The target was the phosphocarrier protein HPr from Neisseria meningitidis serogroup A / serotype 4A.

Target sequence: MLKQSIEIINKLGLHARASNKFTQTASQFKSEVWVTKNDSRVNGKSIMGLMMLAAAKGTVIELETDGADEAEAMRALTDLINGYFGEGE

Starting minibinder sequence: GYLSEEEAIKLARKLIRKIAKKRDFSEMSEEERYEEYKIIVSGVLSELIEMGLMPEKLYKKRYKKFLKEFVEEN

Modelled complex:
Amino acid sequence: MLKQSIEIINKLGLHARASNKFTQTASQFKSEVWVTKNDSRVNGKSIMGLMMLAAAKGTVIELETDGADEAEAMRALTDLINGYFGEGE
Amino acid sequence: GYLSEEEAIKLARKLIRKIAKKRDFSEMSEEERYEEYKIIVSGVLSELIEMGLMPEKLYKKRYKKFLKEFVEEN
């Protein structure tokens, strides 16, 4: 299991399109993916869960990946976040 | 099992509204907001189907109506 804190840096944060991209990326991996904001922990493969978190720009979330491909999953998800969910800003 | 059709529709509407309340749509263009509405509606309906709470046929029957309601309310 891997855990990493990461800041949401895109303008709109974990809005619906970003949440969709997150779940699509997470679902490519066999590992479990969990996202925590404050005390709310949601399944990173659940778009409804992510949309309910509503993590805004500047929010620090905790990512967890657990499984055979957990390192690859963590890398792909952190690259997605640090790449602004492909939104340019 | 599944909820009744009426119960599933009420649950979907409640969840869509709950997600909408957590959003600040004022920073989005009109086109961006419409994309957000589409993803929110499809995401809720699809997840309810995956959870076994809504039959797939209800998605096709109700998607456009939920989207229209969401647009009119926001």

All structures and binding effects here were predicted rather than measured, and experiments might show otherwise.

The first step was L15N, and given this mutation the model expected slightly improved binding. In the binder's first helix, leucine had rested against target M48, whereas asparagine met both M48 and M52. The wider contact may explain the small gain, although a polar amide is an unusual partner for methionines. This variant became the incumbent, the design on which further mutations were made.

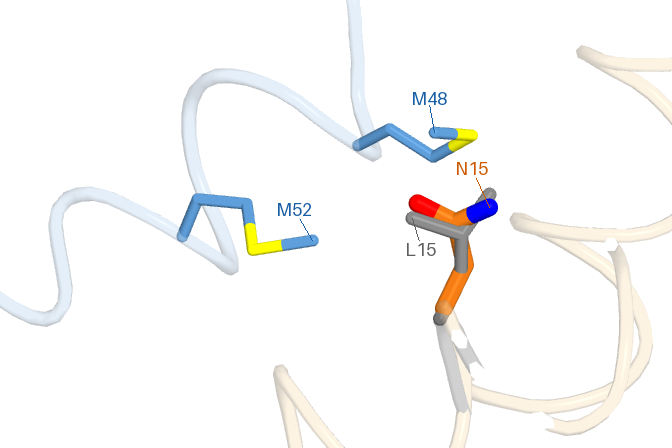
L15N beside target M48 and M52, with the old side chain in gray, the new one in orange and target residues in blue. Here and below, any dashes link polar atoms that lie close in one sampled model; only those that persist from model to model count as bonds in the text.

Judged against the incumbent, the variant with E27K and K60P had a predicted hold neither firmer nor looser. Binder loop position 27 only grazed target K11 and L12 with either charge, and position 60, in the third helix, made no lasting contact. Some contacts elsewhere lapsed without evident cost, and neither mutation was kept.

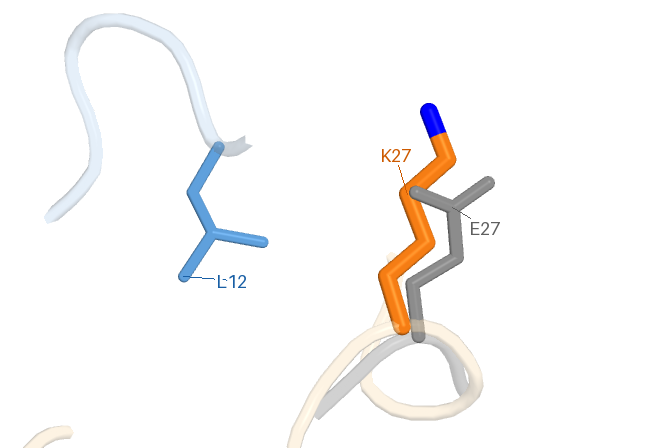
E27K near target L12.

Where K21R was made, computed affinity was preserved. Neither lysine nor arginine at this first-helix position engaged the target steadily, and the exchange conserved the positive charge. The incumbent stayed.

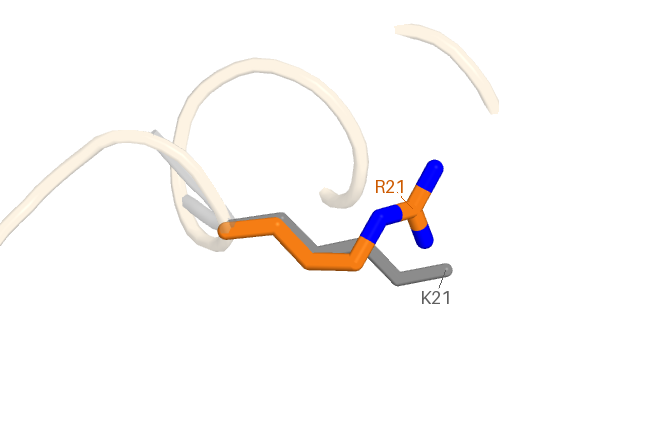
K21R, with no target residue close enough to show.

Together, R23F and E36D rendered the modelled binder no more or less sticky toward HPr. In the binder's loop, R23 had hydrogen-bonded to the backbone of target M51; phenylalanine instead lay against H15, M51 and A54. In the second helix, D36 retained the hydrogen bond to target H15 and gained a salt bridge to R17, but binder E47 lost its bonds to the target backbone. Gains and losses may have cancelled, and the pair was dropped.

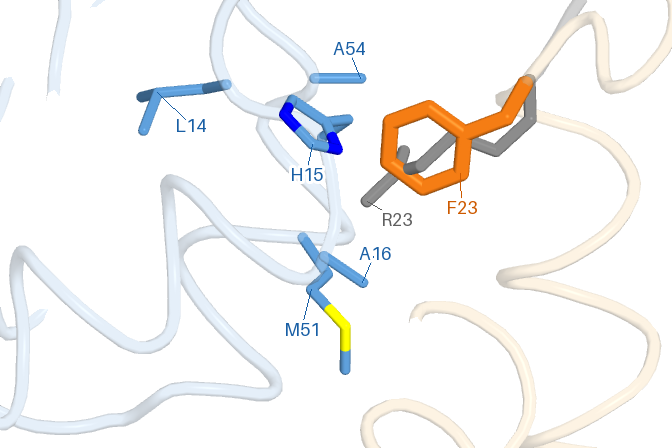
R23F among target L14, H15, A16, M51 and A54.

Given M28F with E36D, the model expected essentially unaltered binding. The aromatic ring extended the loop's contact from target L12 to H15, while the shorter acid reproduced glutamate's hydrogen bonds to target H15 and the backbone of A16 and R17. Both appeared to be adequate substitutes, but neither was adopted.

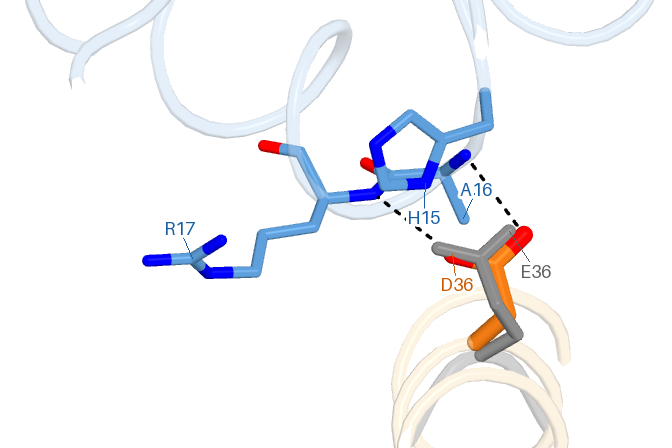
E36D beside target H15, A16 and R17.

Against the incumbent, the variant with V44F and E47M had a far looser predicted hold. Both second-helix residues had touched target M48, and binder E47 had hydrogen-bonded to target S46 and the backbone of I47 and M48. The mutant could not be placed reliably on HPr. Methionine cannot replace a carboxylate's bonds, and phenylalanine may have crowded the site, but this rejected pair did not separate those effects.

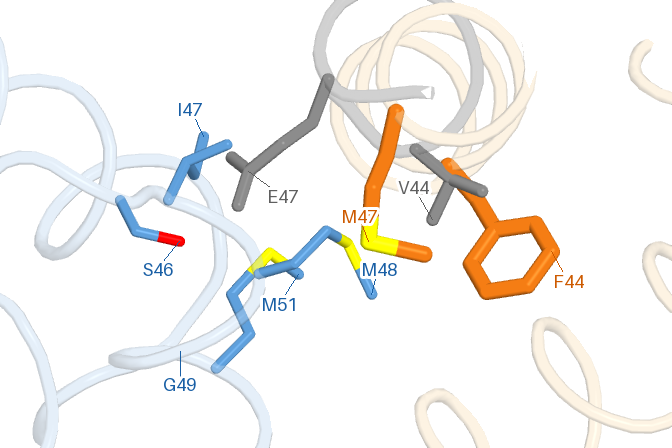
E47M and V44F with target S46, I47, M48, G49 and M51.

With R62Y, predicted affinity stayed about level. This third-helix position had no persistent contact with HPr before or after, so the ring apparently had nothing to recognize. Arginine was retained.

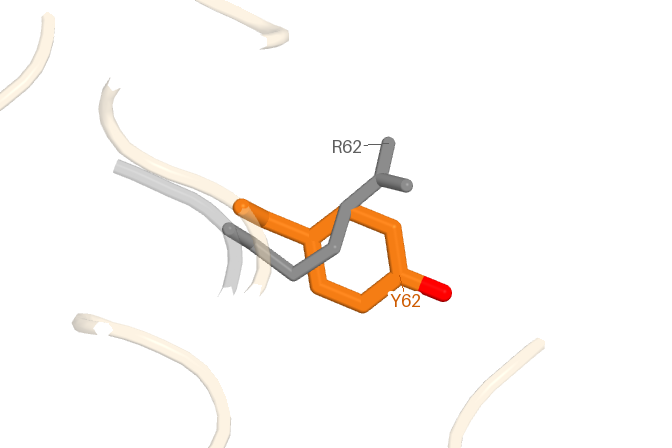
R62Y, with no target residue within drawing range.

The combination of E27W and E47K made the binder far less sticky in the model and was discarded. Tryptophan settled against target K11 and L12, but lysine at binder position 47 lost glutamate's hydrogen bonds and merely leaned on target M48. Binder K22, I40 and V44 also lost contacts with the target's methionines. A plausible cause was that backbone amide NH groups need a hydrogen-bond acceptor, which lysine's charged side chain cannot supply.

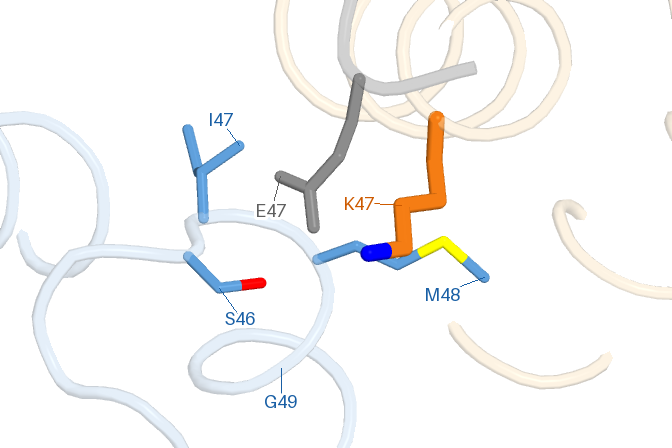
E47K near target S46, I47, M48 and G49.

Given E36D and E50K, the model expected diminished binding, and the incumbent stood. Binder D36 kept its hydrogen bonds and added a salt bridge to target R17. Farther along the second helix, the previously unengaged position 50 now brushed target K45, and binder E47 lost its bonds to the target backbone. Since E36D had been tolerated in other pairs, suspicion fell on the meeting of like charges, though E50K was never tested alone.

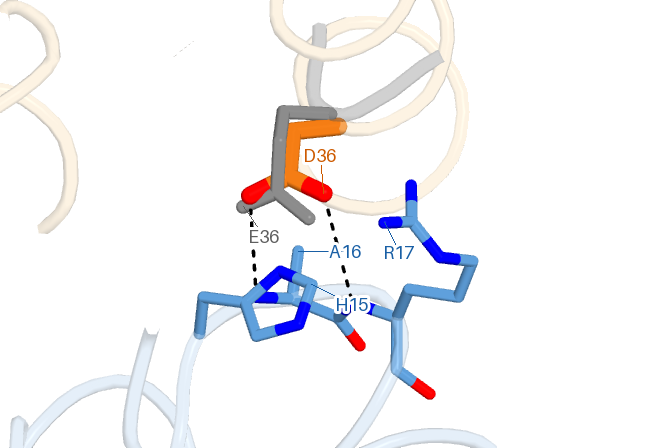
E36D with target H15, A16 and R17.

The variant carrying I19Y and R23T had a far looser computed hold than the incumbent and was set aside. Tyrosine in the first helix added target M48 to isoleucine's contacts with M51 and M52. Threonine, however, lost the loop's hydrogen bond to target M51 and found no steady partner. Either the ring's bulk or the shortened loop side chain could have been responsible.

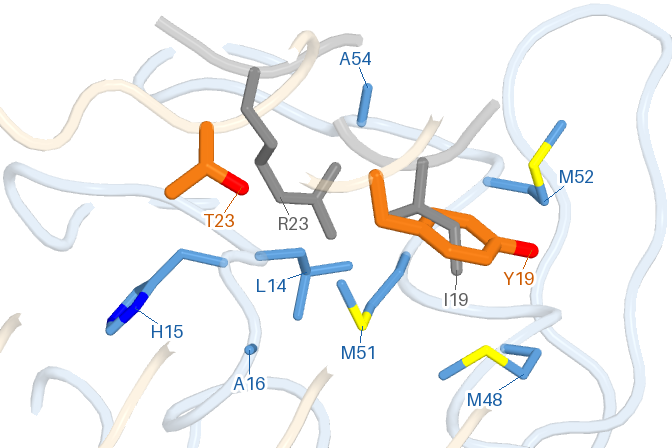
I19Y and R23T amid target L14, H15, A16, M48, M51, M52 and A54.

Where V44I was made, predicted affinity slipped, so valine stayed. Isoleucine reached target M51 as well as M48, while binder I39 gained contact with target N20 and binder K22 lost target A54. These contacts did not clearly explain the decline; perhaps the space beside the methionines was too tight for extra bulk.

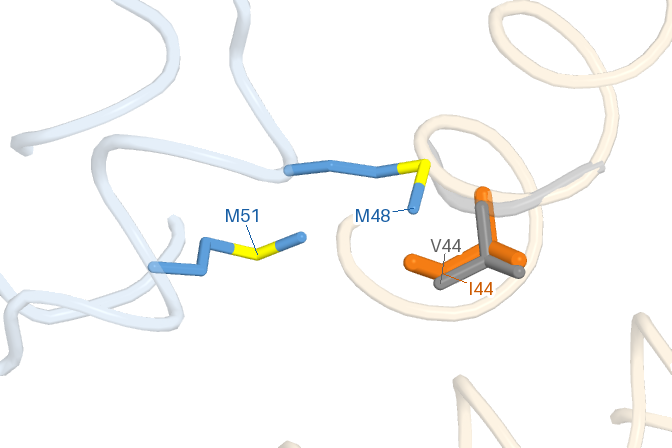
V44I against target M48 and M51.

Paired, I40V and E47N left the modelled binder far less sticky, and neither was carried forward. The smaller residue at second-helix position 40 kept target M51 but lost A16. Asparagine still touched target M48 yet made none of glutamate's hydrogen bonds, suggesting that a shorter, neutral side chain was inadequate, although the lost packing may also have mattered.

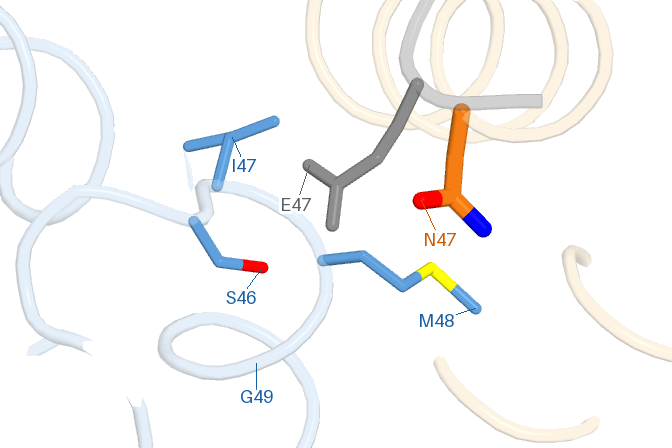
E47N beside target S46, I47, M48 and G49.

Given E47I alone, the model expected greatly diminished binding and found no dependable bound arrangement. This rejected mutation isolated binder position 47. Isoleucine offers hydrocarbon surface but no side-chain hydrogen bonds, so glutamate's value probably lay in its polar grip on target S46 and the adjoining backbone.

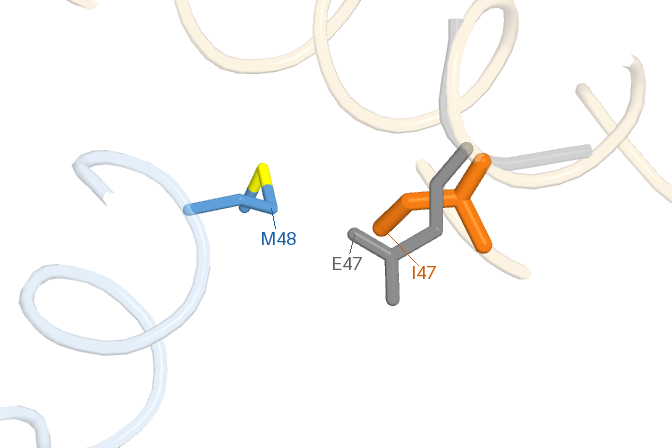
E47I near target M48, with the old binder superimposed on the new pose.

Compared with the incumbent, the variant with K18W and R23F was predicted to hold about as firmly. Tryptophan in the first helix lay on target M52, as lysine had. Phenylalanine traded arginine's hydrogen bond for contact spanning target H15, A16, M51 and A54, while some packing elsewhere disappeared. The added aromatic surface brought no net benefit and was not retained.

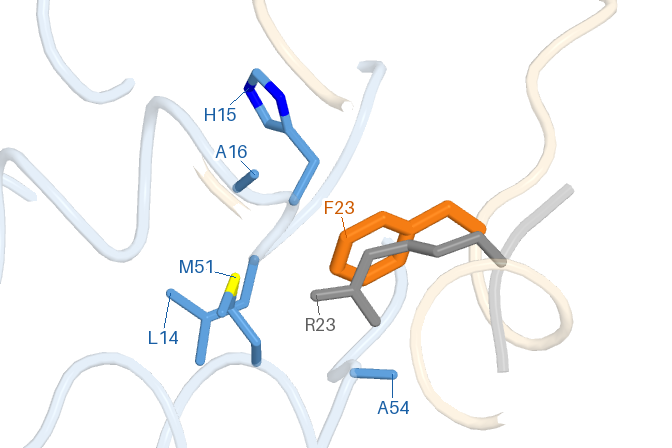
R23F with target L14, H15, A16, M51 and A54.

Where N15L and R23Q were made together, computed affinity climbed, and both entered the incumbent. The restored leucine only skimmed target M48 and M52, and glutamine exchanged arginine's hydrogen bond for glancing contact with target L14, H15, A16 and M51. These lighter contacts did not account for the gain, which could be assigned only to the pair.

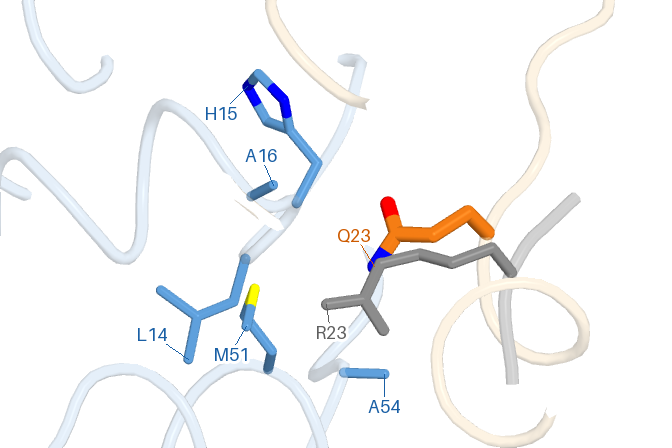
R23Q among target L14, H15, A16, M51 and A54.

On this background, M28S rendered the binder no more or less sticky in the prediction. Serine gave up methionine's contacts with target L12 and H15, while binder Q23 gained a hydrogen bond to the backbone of target A16. The loop's packing was apparently dispensable or compensated, and the incumbent was unchanged.

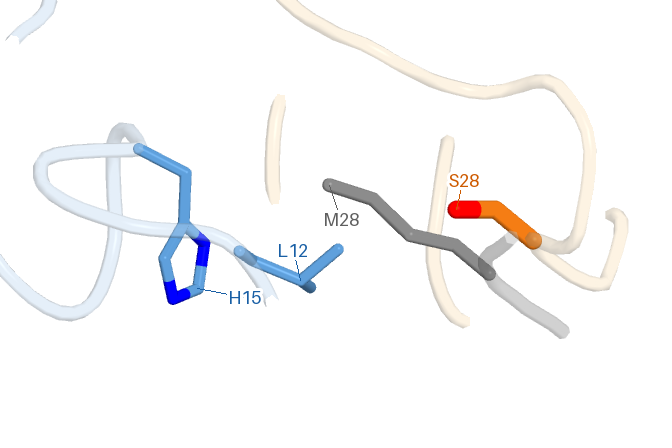
M28S near target L12 and H15.

Given M51Y in the binder's second helix, the model expected much the same binding. Methionine had made no steady contact, and tyrosine reached only the fringe of target S46 and M48, probably too lightly to matter. It was not kept.

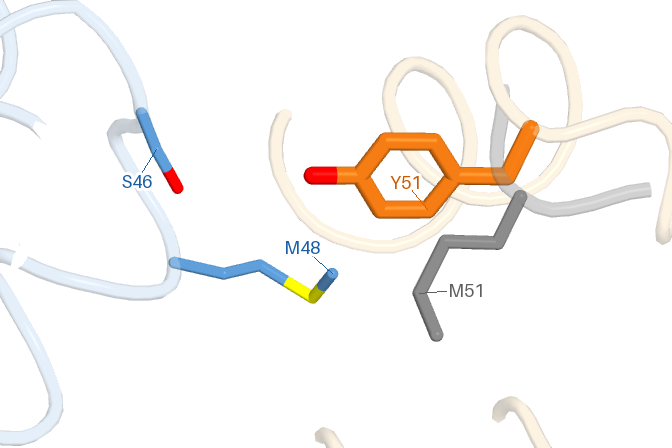
Binder mutation M51Y beside target S46 and M48.

Judged against the incumbent, the variant with L15F and K22L had a slightly firmer predicted hold, and both mutations were kept. Phenylalanine rested on target M48, which leucine had only skimmed, and leucine at binder position 22 took over lysine's contact with target M52. A more hydrophobic first helix plausibly suited these methionines, though neither mutation was tested separately.

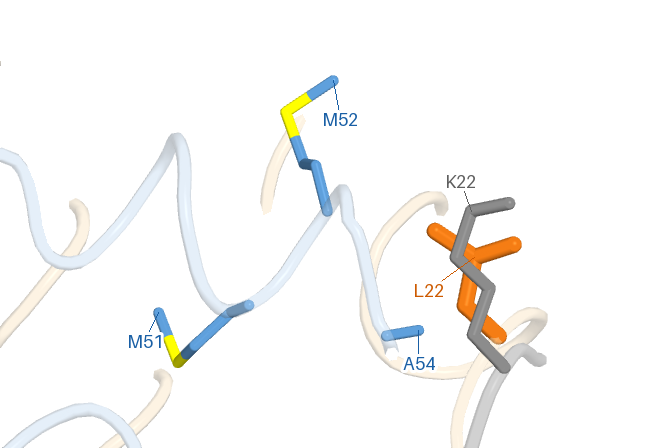
K22L with target M51, M52 and A54.

That variant was the best design overall. It differed from the start by L15F, K22L and R23Q, had a confidently modelled interface, and was predicted to bind far better.

Final sequence: GYLSEEEAIKLARKFIRKIAKLQDFSEMSEEERYEEYKIIVSGVLSELIEMGLMPEKLYKKRYKKFLKEFVEEN

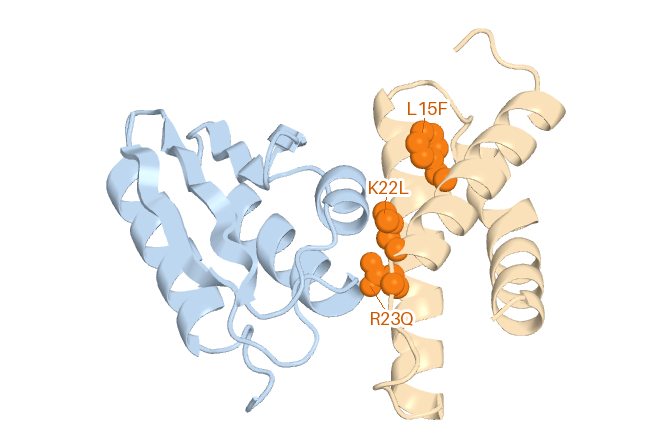
The whole final complex, with the target in pale blue, the binder in pale orange and the side chains that differ from the start as orange spheres.

Taken together, the predictions favored a hydrophobic face over target M48, M51 and M52, flanked by acidic anchors. The clearest requirement was glutamate at binder position 47, bonding to target S46 and the backbone of I47 and M48; every variant that replaced it fared far worse. At binder position 36, an acid engaged target H15, A16 and R17, and aspartate appeared able to stand in for glutamate.

Between the anchors, binder F15, I19, L22, I40 and V44, together with K18, covered the methionines, while I39 lay against target A16 and R17. Fit seemed to count for more than bulk, since valine was preferred to isoleucine at position 44. In the binder's loop, the favored design had Q23 bonded to the backbone of target M51, whereas position 28 tolerated both large and small side chains.

The predictions argued against replacing binder E47 or enlarging V44 and, less certainly because the mutations came in pairs, against lysine near target K45 or I19Y combined with R23T. They offered no reward for changing binder positions that remained clear of HPr.